Q: The target is bacterial large ribosomal subunit protein bL21: MYAIIETGGKQYRVSPGDVVEVEKLPQEEGAPVTFDRVLLVADGEKVQVGNPFLPGVTVKGTLLGQIKGKKIIVFKYRAKTNYRRKKGHRQRLSRVRIESIEG

The starting nanobody, numbered sequentially along its chain, is: EVQLVESGGGLVQPGGSLRLSCAASGFTFNVAAMAWFRQAPGKEREGVSGIRTLSGSTYYADSVKGRFTISSDNAKNTVYLQMNSLRPEDTAVYYCARKRTLYKDLLSASYVGYWGKGTLVTVSS

Structure prediction before any mutation:
């Protein structure tokens, strides 16, 4: 059984017991996390898709830590000046252990 | 909000049959883990049968396998328990339950989110 959740403008496939790295969440380390934007649930070959979210279905987790993501290169090009600039950027992420899919 | 209403209990002779119904509302029934529990006088509440409504997967306590059948009608938001070959030891209050979690031990009282009021089944001569 898995769910697709949406948080921080991104989608994640999650199952109970997974550790996922999502866009930074405000909770402190050890705090409970609830994802209430659930796009679908799959149970074996059966899938229920939301419109756009499944009402009353949530994914519960525990925030494990706030982390920096991999350093990524943000390339900026400005056509008016023919300027190319390479800039480093680190995504802020939260590590979350998925505890349950609840309805 | 969430409501579970059982019906179909009553008095029946050994070897008889009953069909319990649980009308459900206030949640997404098509994505649910539903169960029947029972509690005999002086005993702990025990899991009888469970169903995941999305997949149709069913689970039974060993004491009722082959005699009881759980089913759901997702269009009617209803769970049924068909009880055949009833025995005096099946006498109990039967409770409809919605599990809080969709995947863990459906027959465990752990992770039950909501209980119905119960319906009495008495199996006696």
């Amino acid at each position: 059984m898995y769910a697709i959740i949406e948080t921080g403008g991104k989608q994640y496939r999650v199952s109970p017991g997974d550790v996922v790295e999502v866009e930074k969440l405000p909770q402190e380390e050890g705090a409970p996390v609830t994802f209430d934007r659930v796009l679908l649930v799959a149970d074996g070959e059966k899938v229920q898709v939301g419109n756009p979210f499944l009402p009353g279905v949530t994914v519960k987790g525990t925030l494990l830590g706030q982390i920096k993501g991999k350093k990524i290169i943000v390339f900026k090009y400005r056509a008016k000046t023919n300027y190319r600039r390479k800039k480093g950027h680190r995504q802020r992420l939260s590590r979350v252990r998925i505890e349950s899919i609840e309805g | 909000e969430v409501q579970l209403v059982e019906s179909g209990g009553g008095l029946v002779q050994p070897g008889g049959s009953l069909r319990l119904s649980c009308a459900a509302s206030g949640f997404t029934f098509n994505v649910a883990a539903m169960a029947w529990f029972r509690q005999a006088p002086g005993k702990e509440r025990e899991g009888v049968s469970g169903i995941r409504t999305l997949s149709g997967s069913t689970y039974y306590a060993d004491s009722v396998k082959g005699r009881f059948t759980i089913s759901s009608d997702n269009a009617k938001n209803t769970v049924y328990l068909q009880m055949n070959s009833l025995r005096p030891e099946d006498t109990a209050v039967y409770y409809c339950a919605r599990k809080r979690t969709l995947y863990k031990d459906l027959l465990s009282a752990s992770y039950v989110g909501y209980w119905g009021k119960g319906t009495l089944v008495t199996v006696s001569s």

A: All structures and binding effects here are computed, not measured.

Q: True or false: the N30E + Y103D candidate and the starting design are predicted to bind about equally.

A: False; it is predicted to bind better and becomes the current lead. In CDR3, D103 gives up the tyrosine's contact with target M1, stays against P16 and S100, and hydrogen-bonds to the I101 backbone instead of E99's. Binder K104 now bonds to the E99 backbone. CDR1's E30 loses the hydrogen bond to target Q48, so the CDR3 rearrangement is the likelier benefit.

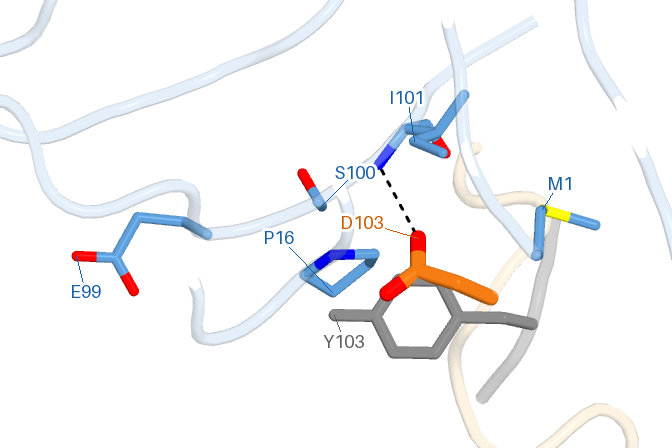
Y103D, old side chain gray and new orange, beside target M1, P16 and E99–I101 in blue. Only one of the repeated predictions is pictured each time, with dashes for its possible hydrogen bonds; only those that persist from model to model count as bonds in the text.

Q: Might R52Y + D103L be expected to bind more poorly?

A: Yes, far more poorly, with no reliable pose. Tyrosine cannot reproduce CDR2 R52's salt bridge to target D43, and leucine's side chain cannot hydrogen-bond. Either change could be responsible.

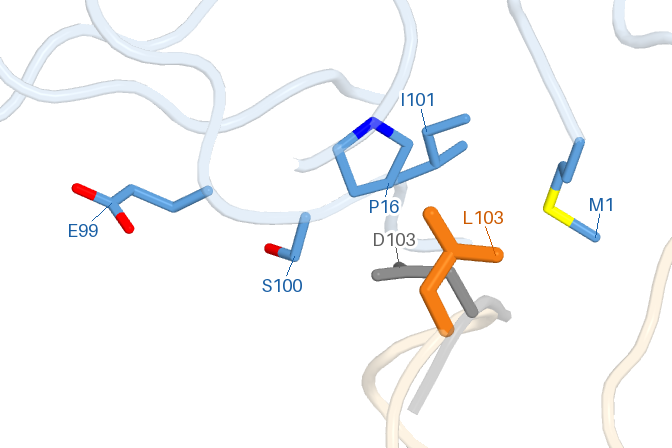
D103L overlaid on the earlier pose, near target P16, S100 and I101.

Q: Does E30N + K99L impair predicted binding?

A: No, it improves it, and this becomes the current lead. Before and after, binder position 30 only grazes target Q48, and position 99 only grazes G103. The contacts don't explain the gain.

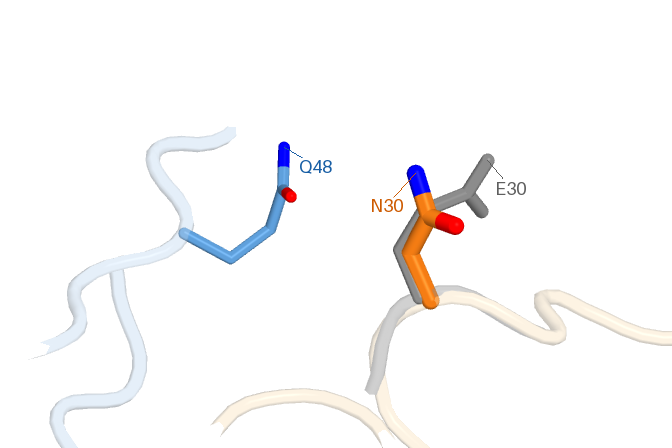
E30N beside target Q48.

Q: Does T28D + N30E + K104F retain, exceed or fall short of the current lead's predicted binding?

A: It falls far short. D28 loses threonine's hydrogen bond to the target's P55 backbone, while F104 loses lysine's hold on E99 and S100. Binder D103 also leaves S100, and E30 remains marginal. Both CDR1 and CDR3 seem to lose anchors.

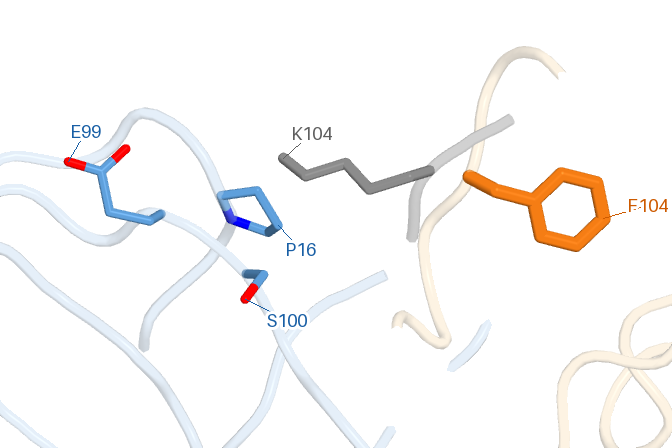
K104F near target P16, E99 and S100.

Q: Does L54Y + D103E gain or lose predicted affinity?

A: It loses heavily, and its pose is uncertain. CDR2's L54 rests against target V41, D43, K46, V47 and Q48, where tyrosine may fit poorly. Glutamate keeps D103's charge, but its extra length may spoil the bond to the target's I101 backbone.

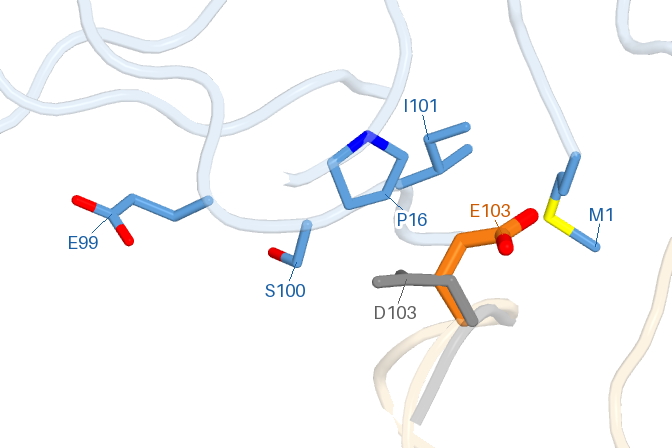
D103E overlaid on the earlier pose, near target P16, S100 and I101.

Q: True or false: A32L + R100N should bind about as well as the current lead.

A: False; it should bind far worse. Binder R100 forms a salt bridge with target E102 and a backbone hydrogen bond with G103, whereas the short, neutral asparagine only brushes them. Position 32 has no stable target contact either way, though leucine could disturb the binder itself.

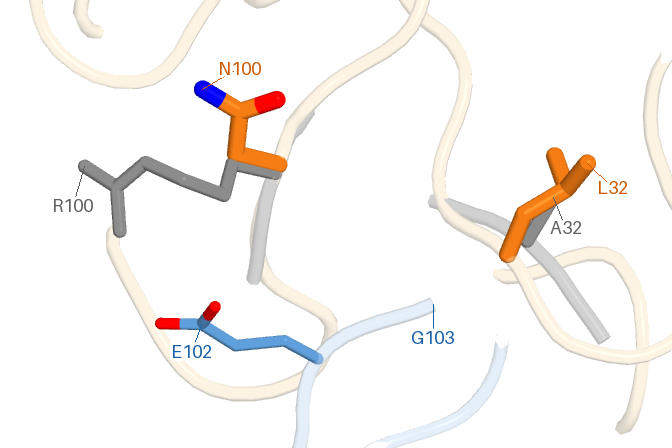
R100N and A32L with target E102 and G103.

Q: Might T28Q + R98K + L99I be expected to bind more poorly?

A: No, it should bind better, and all three replacements enter the current lead. Q28 lies against target P55 instead of bonding to its backbone. K98 keeps arginine's hydrogen bond to the target's G103 backbone, and I99 still only skims that residue. No single replacement can be credited.

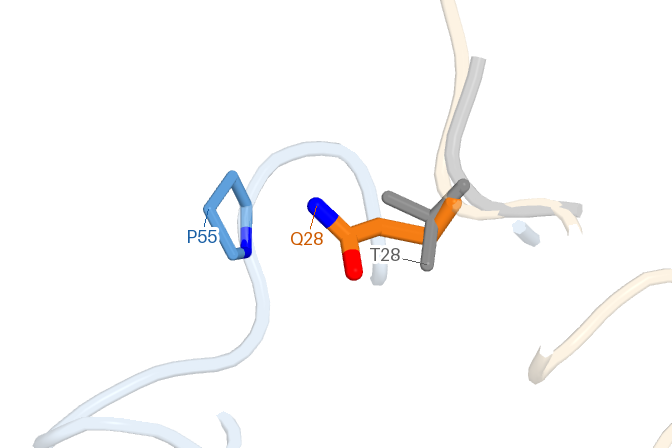
T28Q beside target P55.

Q: Does S55I + L102G impair predicted binding?

A: Yes, severely, and no dependable pose emerges. Isoleucine lacks the hydroxyl that lets binder S55 hydrogen-bond to target D43. Glycine removes the side chain with which L102 covers target M1 and I101–G103, and may loosen CDR3.

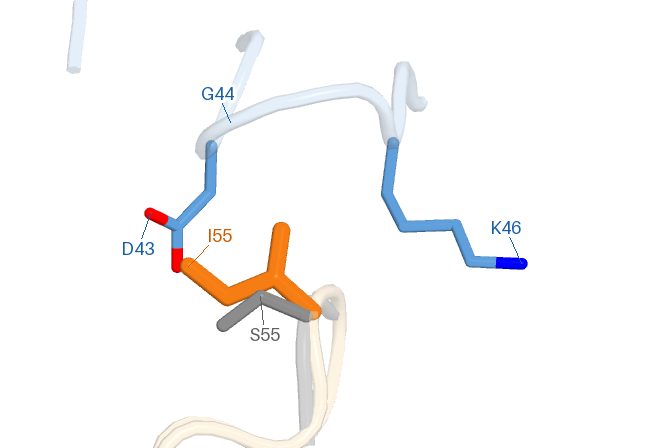
S55I overlaid on the earlier pose, near target D43, G44 and K46.

Q: Does S55N + L102H retain, exceed or fall short of the current lead's predicted binding?

A: It falls far short, although N55 keeps the bond to target D43 and reaches K46. H102 keeps the backbone pairing with target I101 and adds a bond to G103, but no longer packs against I101. Binder R52, L54 and K104 lose packing too, which may outweigh the new bond.

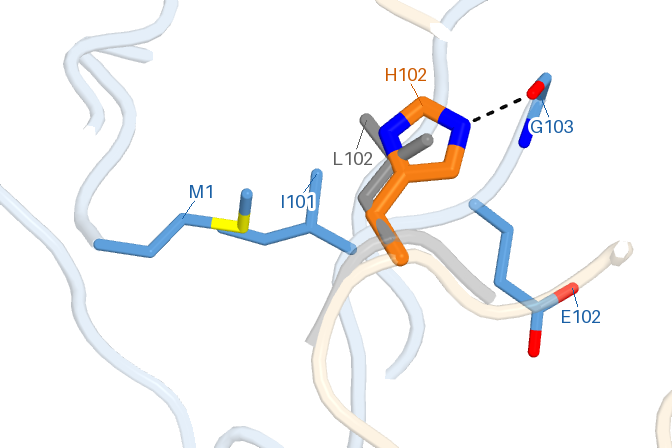
L102H with target M1 and I101–G103.

Q: Does I99H + D103M gain or lose predicted affinity?

A: It loses a great deal. M103 touches target M1 and P16 but gives up S100 and the I101 hydrogen bond, and binder R100 loses its salt bridge to E102. H99 stays peripheral. Binder Q28's new contact with target V57 apparently cannot compensate.

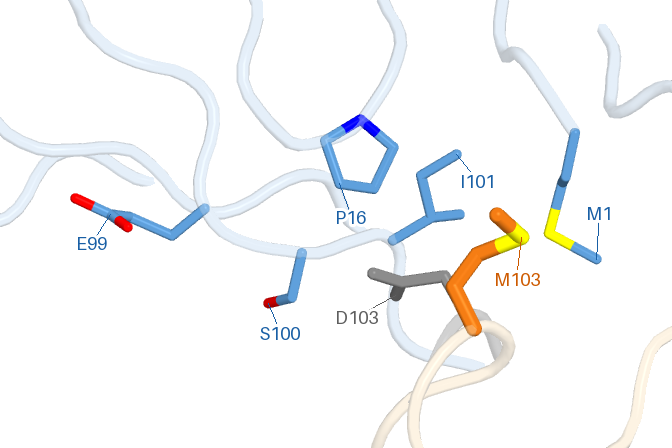
D103M with target M1, P16, S100 and I101.

Q: True or false: N30Y + S55L + K104L should bind about as well as the current lead.

A: False; it should bind far worse, in a shifted pose. Y30 bonds to the target's P55 backbone and L55 spreads over K46–Q48, but serine's bond to D43 disappears. L104 loses target E99 and S100, and binder V31 leaves V41 and Q48. The new contacts seem a poor exchange.

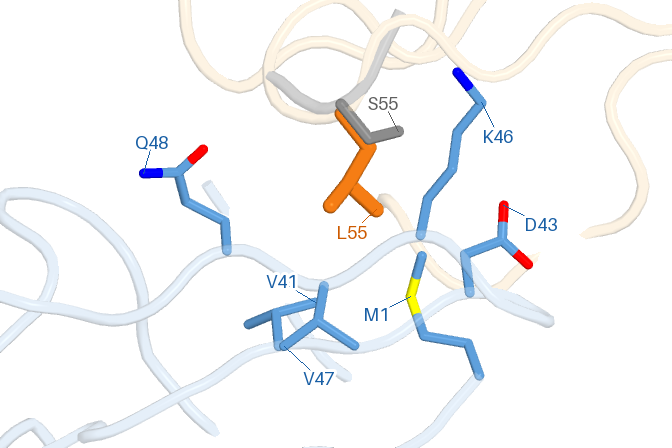
S55L with the old binder overlaid on the new pose, near target D43 and K46–Q48.

Q: Might L54T + I99V + L102Y be expected to bind more poorly?

A: Yes, much more poorly. The smaller, polar T54 loses target V41 and V47, plausibly sacrificing hydrophobic packing, and V99 drifts from the target. Y102 keeps leucine's contacts and adds target V57, and binder N30 bonds to Q48, without rescuing the candidate.

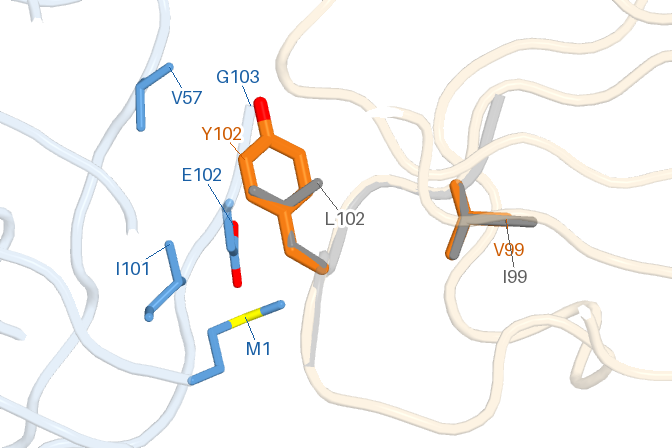
L102Y and I99V with target M1, V57 and I101–G103.

Q: Does L54F + S55R + I99L impair predicted binding?

A: Yes, greatly, even though R55 gains a salt bridge with target D43. F54 loses target K46 and V47, and binder V31 loses V41, while L99 remains marginal. A flat ring may follow this surface less well than leucine.

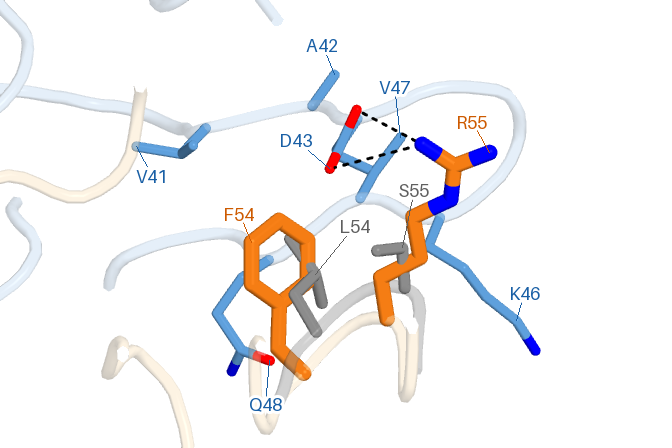
L54F and S55R with target V41, D43 and K46–Q48.

Q: Does V31N + K98R retain, exceed or fall short of the current lead's predicted binding?

A: It falls far short. N31 adds a hydrogen bond to target Q48 but loses V41, as does binder L54. R98 keeps the bond to target G103, which suggests the lost hydrophobic contact matters more.

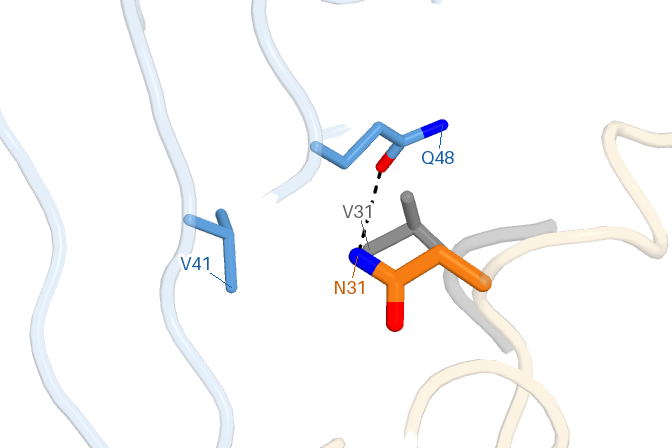
V31N with target V41 and Q48.

Q: Does L54W + L102Y + D103N gain or lose predicted affinity?

A: It loses substantially. W54 reaches target M1 but, like phenylalanine, misses K46 and V47. Y102 again adds target V57. N103 bonds to the target's E99 and I101 backbones, while binder K104 loses E99 and S100, and Q28 loses P55. Aspartate's charge may help position K104.

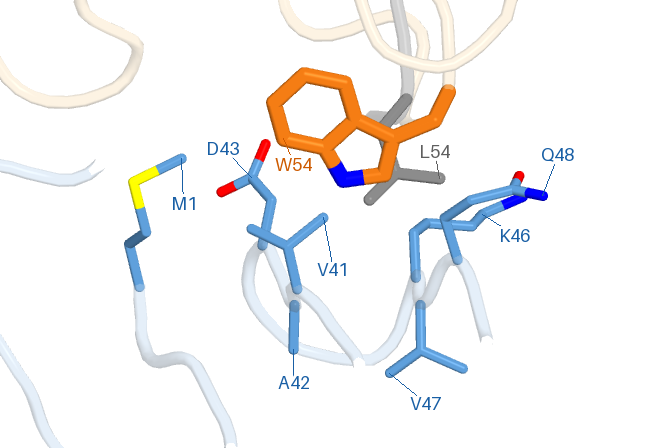
L54W with target M1, V41, D43 and K46–Q48.

Q: True or false: R100A + T101G should bind about as well as the current lead.

A: False; it should bind worse. A100 loses the salt bridge to target E102 and the backbone bond to G103, and G101 loses threonine's packing against E102. Binder L102 and K104 shed contacts too, suggesting a looser CDR3.

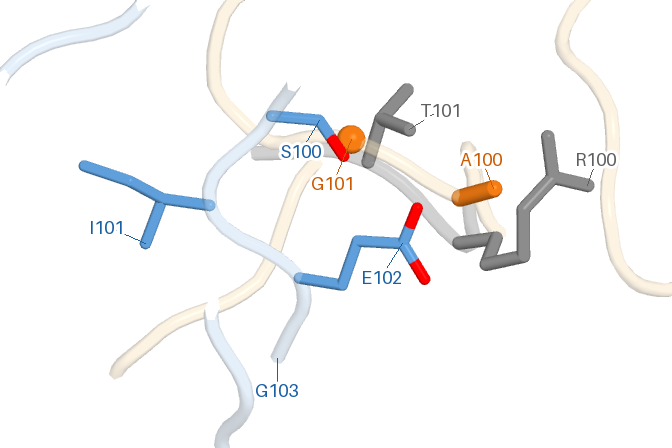
R100A and T101G with target S100–G103.

Q: Might R100D + D103S be expected to bind more poorly?

A: Yes, far more poorly. D100 keeps the backbone bond to target G103 but trades the salt bridge for likely repulsion from E102. S103 still bonds to target I101 but leaves P16 and S100. Binder T101 loses E102, and K104 its bond to E99.

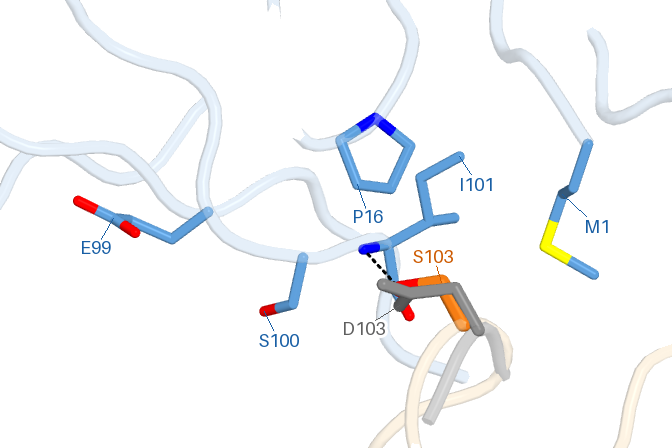
D103S with target P16, E99, S100 and I101.

Q: Does K98R + K104Q impair predicted binding?

A: Yes, severely. R98 preserves the bond to target G103, but Q104 only brushes E99 and S100, and binder R52 leaves M1. Lysine's reach and charge probably suit the target's backbone carbonyl at E99.

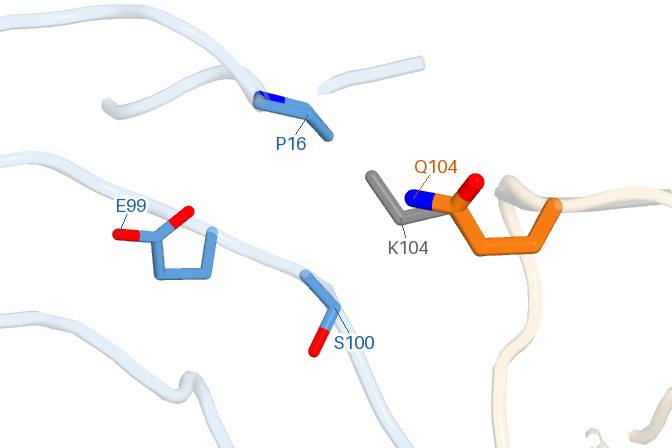
K104Q with target P16, E99 and S100.

Q: Which design comes out best?

A: The current lead, carrying T28Q + R98K + K99I + Y103D, with N30 restored. It has a confidently modelled interface and is predicted to bind far better than the start: EVQLVESGGGLVQPGGSLRLSCAASGFQFNVAAMAWFRQAPGKEREGVSGIRTLSGSTYYADSVKGRFTISSDNAKNTVYLQMNSLRPEDTAVYYCAKIRTLDKDLLSASYVGYWGKGTLVTVSS

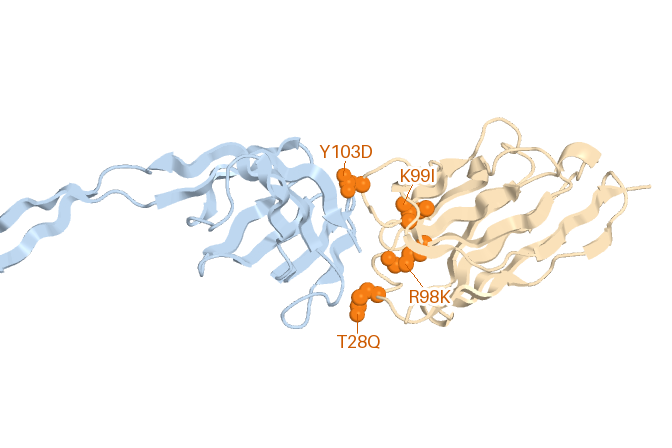
The final complex, target pale blue and binder pale orange, with side chains differing from the start as orange spheres.

Q: What does this target want from a binder?

A: The predictions favor a grip on two regions. Along target V41–Q48, they favor the binder's aliphatic V31 and L54 for packing, with positive R52 and small, polar S55 engaging D43.

Along target E99–G103, they favor backbone pairing through binder R100 and L102, with R100's charge meeting E102, T101 beside it and L102's hydrophobic side chain against M1. Short, acidic D103 bonds to the target's I101 backbone, while binder K98 and K104 reach those of G103 and E99.

They disfavor aromatic or smaller polar residues at binder position 54, a polar residue at 31, larger ones at 55, replacing L102 or D103, and removing the positive charge at 52, 100 or 104. Extra contacts repeatedly fail to offset lost ones. Because every candidate combines replacements, each individual preference remains an inference.